# Reviewing a helical minibinder for a bacterial PBP domain-containing protein

The target is a bacterial PBP domain-containing protein, and the starting design is a 69-residue minibinder that meets it with two helices.

Target sequence: MRVLLLTSGLLWATFGEAAELLVVASPQVPVEKISVKQLADIYALKKTQWSNAVPIVPVNREASSDERGRFSEAVFSMSAQELAELWNKLRFEGKSPPLTQISDHAVVGFVRSVPGAIGYISADQAPTGVKILLRLQ

Starting design: SRIREIRKRFRAVMKELRKQYRRYRRSYRRSGGRGDEGEEDASNLAYLKRLMKARKKIHKKALKAAAAQ

Predicted complex (target, then binder):
């Protein structure tokens, strides 16, 4: 009687395969949550100020990072390369693409210190001194 | 005081922005300003200059508002 067995593997796969991305923001950002559409508008440079008139400072991870690739897919349904081409187009229009940080630690440090900053990190630990506005799968 | 707090916060923000500016400038110099890394560093430096300018304007407004109280 063989009844089994590979069913436990399916359960494991649903819990541990991909860490969430946490969208983090400085404490001075006047909202507690945002939508994926609002996040897309921020990173496409369509929305440049928070409701309290503080400038939005979007932060990217570096172009080669898994975090940037997952962010691009989750928010824009684009590869990191396609999104970089969008920002290059916006640069020719006189706009500034998001700043780049090379680690989750650097993203959190920048977001904690700079009012209006927003970024994304892998959800390994809950960061301190920042807001979590959204969890991306 | 309120003005002292405004100045303290401004100095902390500018210290962080100047730290980031120095980081990207060192990276830019290592690449000679060339390639994808050089272009990304140049973009970050330009943005940091604009951001520091914008923060100075916000700071002046905050000081003016506090002095009018």
């Amino acid at each position: 009687m063989r009844v089994l067995l590979l069913t436990s593997g399916l359960l494991w796969a649903t819990f541990g395969e991909a860490a969430e991305l946490l969208v983090v923001a400085s404490p001075q950002v006047p909202v507690e949550k945002i939508s994926v559409k609002q996040l897309a508008d921020i990173y496409a440079l369509k929305k440049t100020q928070w409701s309290n008139a503080v400038p939005i400072v979007p932060v990217n991870r570096e172009a080669s990072s898994d975090e940037r690739g997952r962010f691009s897919e989750a928010v824009f349904s684009m590869s990191a390369q396609e999104l970089a081409e969008l920002w290059n187009k916006l640069r020719f229009e006189g706009k500034s693409p998001p700043l780049t940080q090379i680690s989750d630690h650097a993203v959190v440090g920048f977001v904690r210190s700079v009012p209006g900053a927003i970024g994304y990190i892998s959800a390994d630990q809950a960061p301190t001194g920042v807001k979590i506005l959204l969890r991306l799968q | 005081s309120r003005i002292r707090e405004i100045r303290k916060r401004f100095r902390a923000v500018m210290k962080e922005l100047r730290k980031q500016y120095r980081r990207y400038r060192r990276s830019y110099r290592r690449s000679g300003g060339r390639g994808d890394e050089g272009e990304e560093d140049a973009s970050n430096l330009a943005y940091l200059k604009r951001l520091m300018k914008a923060r100075k304007k916000i700071h002046k407004k905050a000081l003016k508002a506090a002095a009018a109280q």

Every structure and binding outcome here is a prediction, with no measured affinity behind it.

On the binder's first helix, V13 rests on target P115, E16 on target S113, and L17 and Q20 on target F110. Q20 and R23 hydrogen-bond to target Q101, while R23 and Y24 bond to the backbone of target T100.

On the second helix, E40 and N44 hydrogen-bond to target T100. N44, Y47, L48 and L51 cover the nonpolar strand surface at target V57 and L99. R50 bonds to target S96, and R55 to the backbone of target P115.

## Step 1: R23N

R23N leaves predicted binding essentially unchanged. The shorter asparagine gives up the binder's hydrogen bonds from this position to target T100 and Q101, suggesting that they are individually dispensable. The starting design remains the running best.

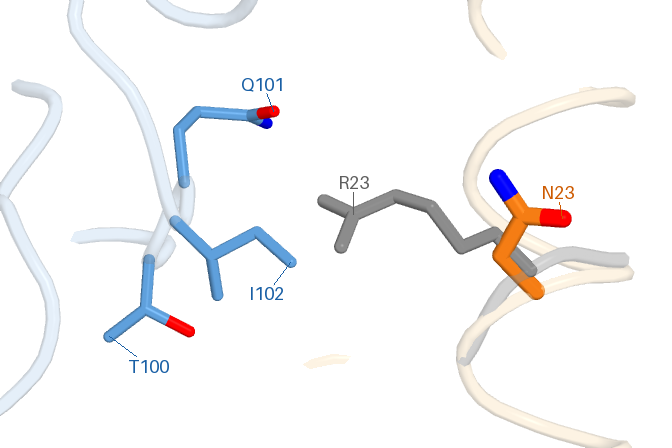
R23N beside target T100, Q101 and I102, with the old side chain gray, the new one orange and target residues blue. Dashes in these pictures mark polar contacts in a single prediction; the description keeps to bonds found in a majority of the models.

## Step 2: Y47R and R55Q

With Y47R and R55Q, the design ranks about the same, and neither is kept. Binder R47 still touches target S96 but trades the tyrosine's packing on target V57 and L99 for a bond to the backbone of target I56. Binder Q55 only grazes target P115, losing the arginine's hydrogen bond. The new bond may offset these losses.

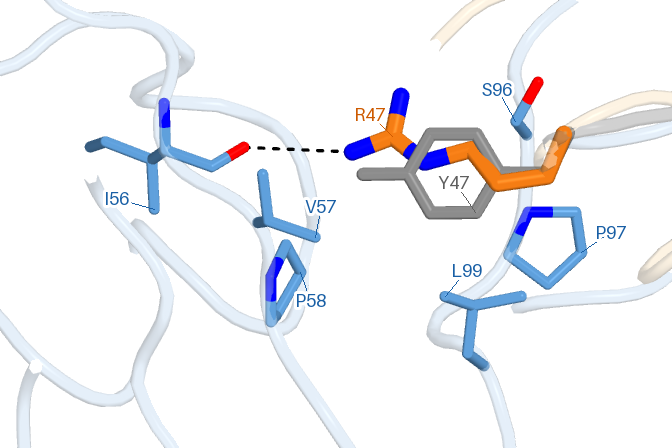
Y47R among target I56, V57, S96 and L99.

## Step 3: L17Q and E40D

Computed binding goes down with L17Q and E40D, and both are dropped. The variant has no reliable docked position. Glutamine puts a polar group where leucine met target F110, and aspartate shortens the side chain that reached target T100. Either could be responsible.

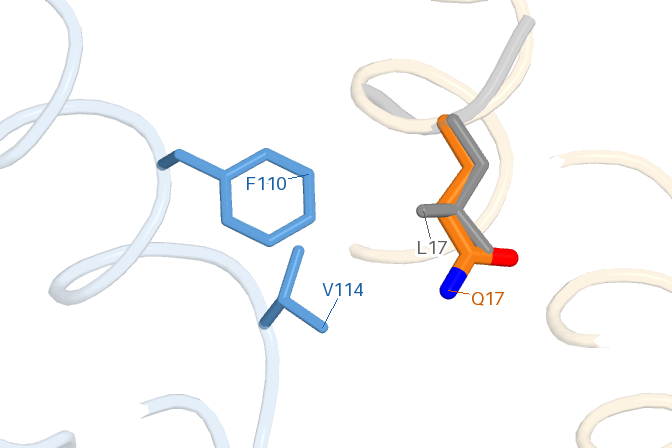
L17Q near target F110 and V114, with the variant laid onto the earlier design's pose.

## Step 4: Q20E

Q20E comes out behind in the prediction and is set aside. Binder Q20 bonds to target Q101 while lying against target F110. Glutamate has a similar shape but adds charge and cannot donate a hydrogen bond, which may be costly in this design's surroundings. The pose is too uncertain to check.

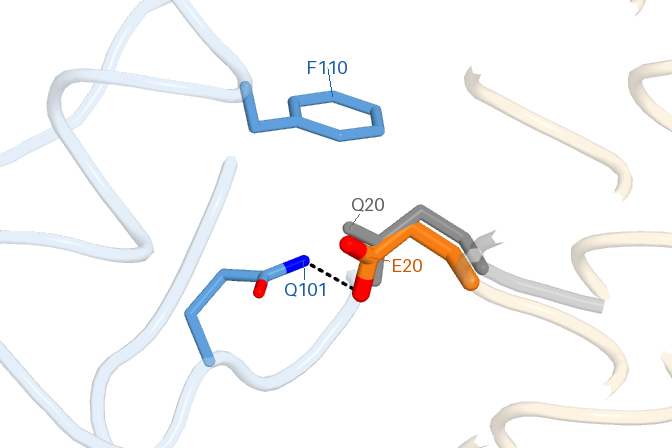
Q20E beside target Q101 and F110.

## Step 5: E16D and L51F

The pair E16D and L51F ranks far worse and is discarded, with no trustworthy pose. Aspartate has less reach toward target S113 and favors helices less than glutamate, while phenylalanine may crowd target V57 where leucine fitted. Their effects cannot be separated.

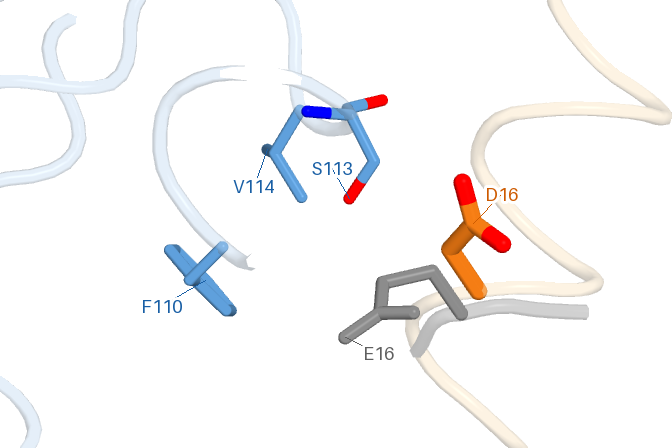
E16D near target F110, S113 and V114.

## Step 6: E16Q

Predicted binding holds level with E16Q, which is not adopted. Glutamine lies on target S113 as glutamate did, and binder Y47 picks up target P97. The negative charge at binder position 16 appears unnecessary.

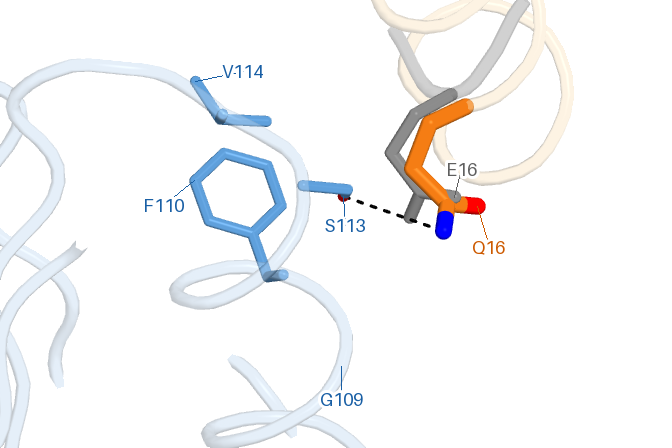
E16Q near target G109, F110, S113 and V114.

## Step 7: E16S and E40R

Together, E16S and E40R make little difference to computed binding, so the starting design stays. Binder S16 bonds to the backbone of target S113 and touches target P115, while binder R40 leaves target T100 for I102. Binder Y24 takes over from Q20 in bonding to target Q101. The contacts rearrange without a net gain.

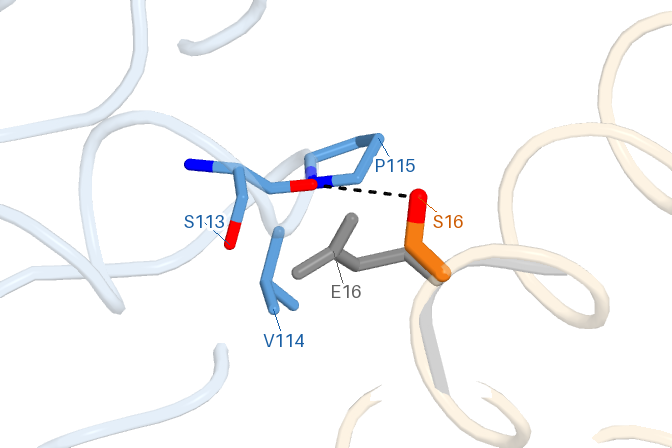
E16S near target S113, V114 and P115, with the old binder laid onto the new pose.

## Step 8: Q20E and R23M

Combining Q20E with R23M sharply reduces predicted binding, and neither is retained. No dependable pose emerges. Both binder positions bonded to target Q101, and the drop exceeds that of Q20E alone. Perhaps arginine matters more when a nearby glutamate needs a compensating charge.

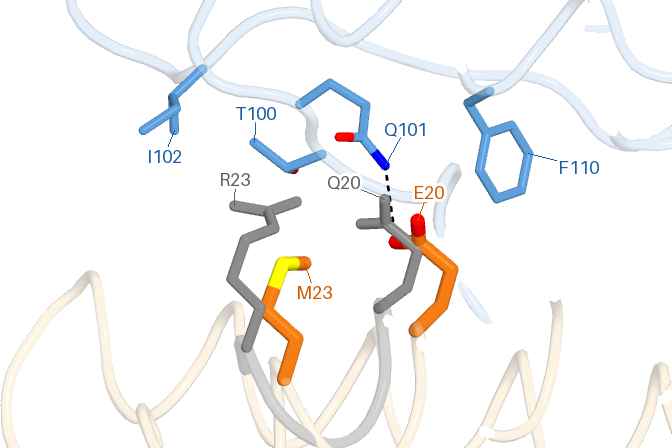
Q20E and R23M near target T100, Q101, I102 and F110.

## Step 9: L17I and L48N

L17I with L48N falls far behind in the prediction and is dropped. The original leucines sit on target F110 and L99. Isoleucine branches closer to the backbone, and asparagine brings a polar amide to a nonpolar patch. Either might spoil the fit, but the placement is too uncertain to tell.

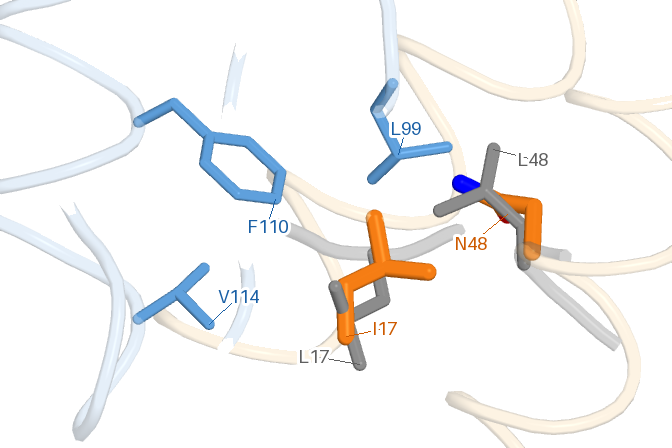
L17I and L48N near target L99, F110 and V114.

## Step 10: E37R

Computed binding goes up with E37R, and this becomes the running best. Neither side chain makes lasting contact with the target, so direct contacts do not explain the gain. Reversing a charge in this acidic stretch of the binder may act indirectly on the second helix.

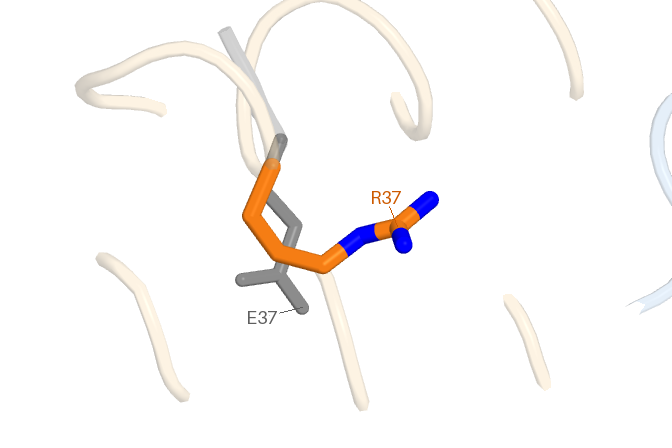
E37R, with no target residue close enough to be drawn.

## Step 11: R23I and Y24L

Adding R23I and Y24L makes the design rank far worse, with no clear pose, and both are left out. In the running best, binder R23 bonds to target Q101 and Y24 to the backbone of target T100. The replacements can make neither bond, and leucine also removes an aromatic ring. The pair does not reveal which loss matters.

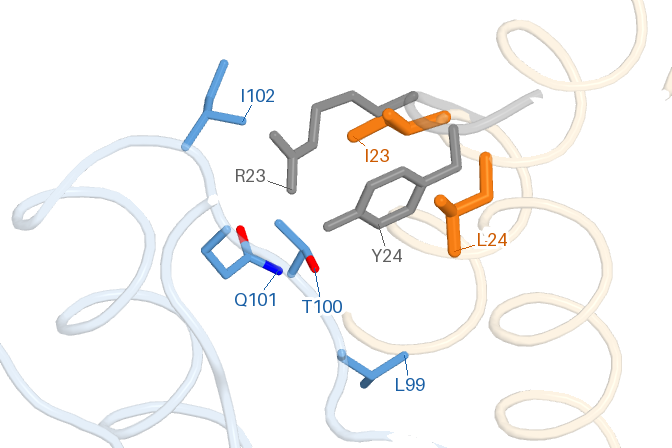
R23I and Y24L beside target L99, T100, Q101 and I102.

## Step 12: E40S

Predicted binding is reduced by E40S, so glutamate stays. In the running best, binder E40 forms a salt bridge with target R68 and leans on target T100. Serine keeps neither contact, and binder N44 loses a hydrogen bond to target T100. Since arginine was tolerated here alongside E16S, reach may matter more than charge.

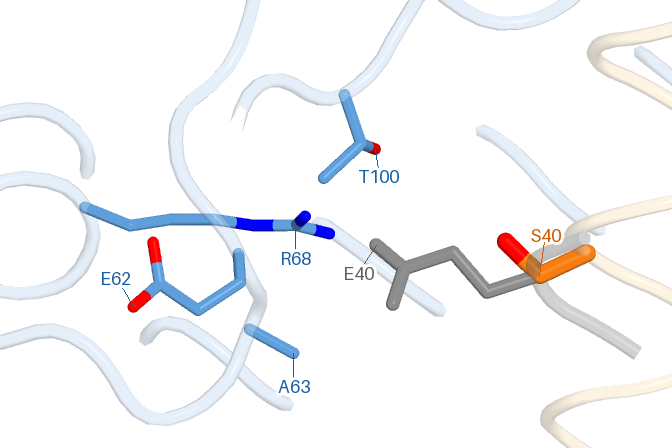
E40S near target E62, A63, R68 and T100.

## Step 13: E39A

E39A ranks about level with the running best and is not kept. Neither residue holds a contact with the target. Neighboring binder E40 shifts from target T100 toward E62 and the backbone of A63, and binder N44 swaps a hydrogen bond to target T100 for packing. These arrangements appear roughly equivalent.

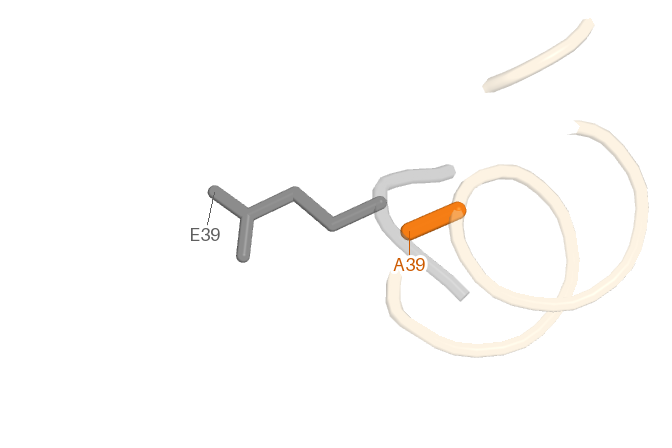
E39A, with no target residue near enough to be shown.

## Step 14: Q20L

Computed binding drops steeply with Q20L, which is discarded. Leucine could in principle suit target F110, but it cannot hydrogen-bond to target Q101. That suggests binder position 20 needs a polar tip, though there is no reliable pose to confirm it.

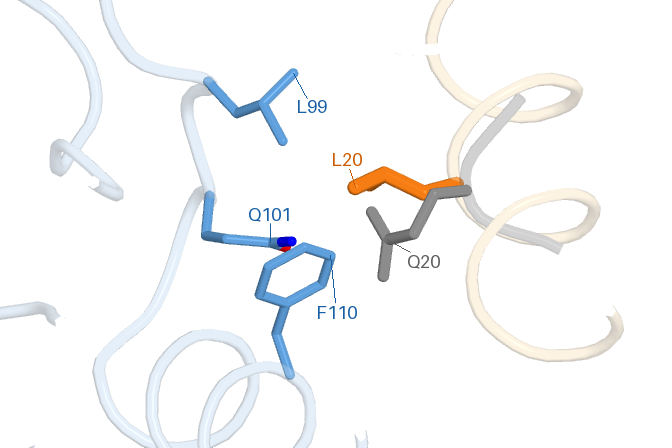
Q20L beside target L99, Q101 and F110.

## Step 15: S43F

S43F ranks worse and is not carried forward. Binder S43 only brushes target P97, whereas phenylalanine lies against target R91 and P97, and binder N44 loses a hydrogen bond to target T100. The bulky ring may disturb how the helix sits. Added contact need not improve a prediction.

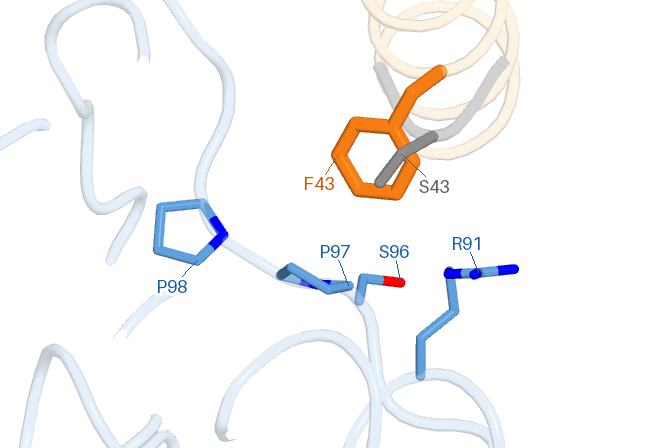
S43F near target R91, S96, P97 and P98.

## Step 16: Y24F

Y24F comes out far ahead in the prediction and joins R37 in the running best. Removing the hydroxyl ends the bond to the backbone of target T100, and the ring only skims target L99, T100 and Q101. Binder E40 moves from target T100 to E62 and A63, but a similar shift brought no gain in step 13.

The contacts therefore leave the size of this gain unexplained. Possibly the ring is useful, while the hydroxyl costs more to shield from water than its bond repays.

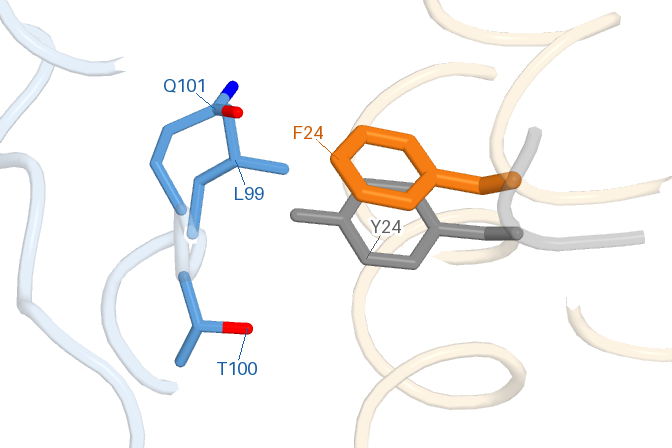
Y24F beside target L99, T100 and Q101.

## Step 17: E16F and Q20E

Predicted binding is improved by E16F with Q20E, and both enter the running best. Where glutamate touched only target S113, binder F16 spreads across target G109, F110, S113 and V114. Glycine's lack of a side chain plausibly leaves room for the ring. Binder E20 preserves glutamine's contacts with target Q101 and F110, and binder R55 gains packing on target P115.

F16 is a tempting explanation because Q20E ranked worse in step 4. However, F16 is not tested alone, and the design now also carries F24 and R37, so the credit stays with the pair.

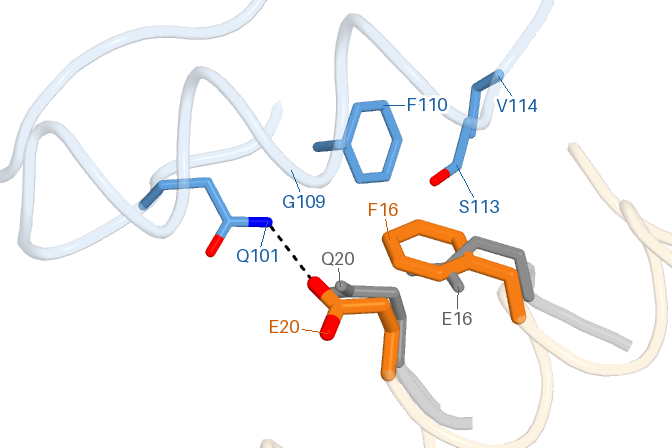
E16F and Q20E against target Q101, G109, F110, S113 and V114.

## Step 18: E20V

With E20V, computed binding goes down, so glutamate is retained. Short, nonpolar valine hardly reaches target Q101 or F110 and loses the hydrogen bond. Packing on target T100 also passes from binder N44 to E40. As with Q20L, the result suggests that binder position 20 needs both length and polarity.

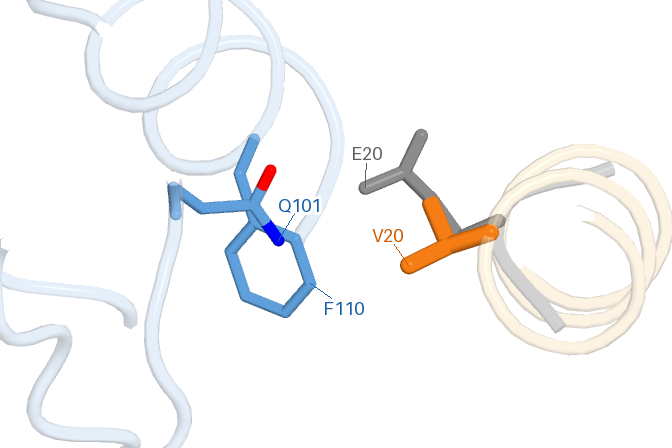
E20V beside target Q101 and F110.

## The resulting design

The overall best is the step 17 design, carrying E16F, Q20E, Y24F and E37R. It ranks far better than the start, and its interface is predicted with confidence.

Final design: SRIREIRKRFRAVMKFLRKEYRRFRRSYRRSGGRGDRGEEDASNLAYLKRLMKARKKIHKKALKAAAAQ

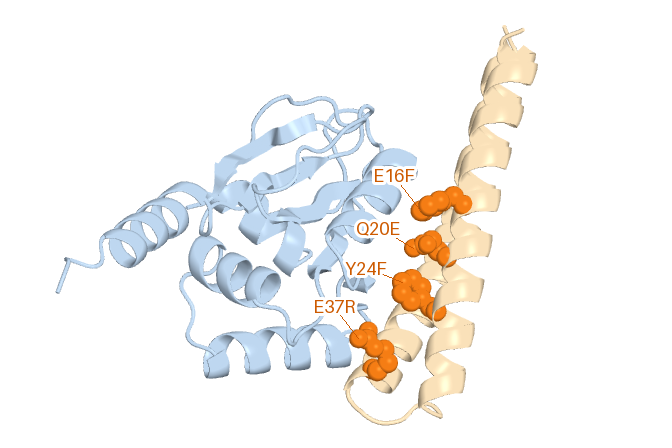
The whole final complex, with the target pale blue, the binder pale orange and side chains that differ from the start as orange spheres.

## What this target wants

The predictions favor nonpolar cover on two patches. Binder V13, F16 and L17 cover the target surface from G109 to P115, while binder Y47, L48 and L51 cover target V57 and L99, with binder I58 on target P55. Position 47 tolerates arginine alongside R55Q, but every pair altering L17, L48 or L51 ranks worse.

Between these patches, the predictions favor a long polar residue at binder position 20, bonding to target Q101 while lying on F110. Glutamate works there in the company of F16, F24 and R37. They also favor phenylalanine over tyrosine at binder position 24, arginine over glutamate at 37, and a long side chain at 40. Binder N44, R50 and R55 supply hydrogen bonds to target T100, S96 and P115, respectively.

The substitutions to avoid, on these predictions, are leucine or valine at binder position 20, serine at 40 and phenylalanine at 43. Changing R23 together with position 20 or 24 also fares badly in the pairs tried, although R23N alone is tolerated.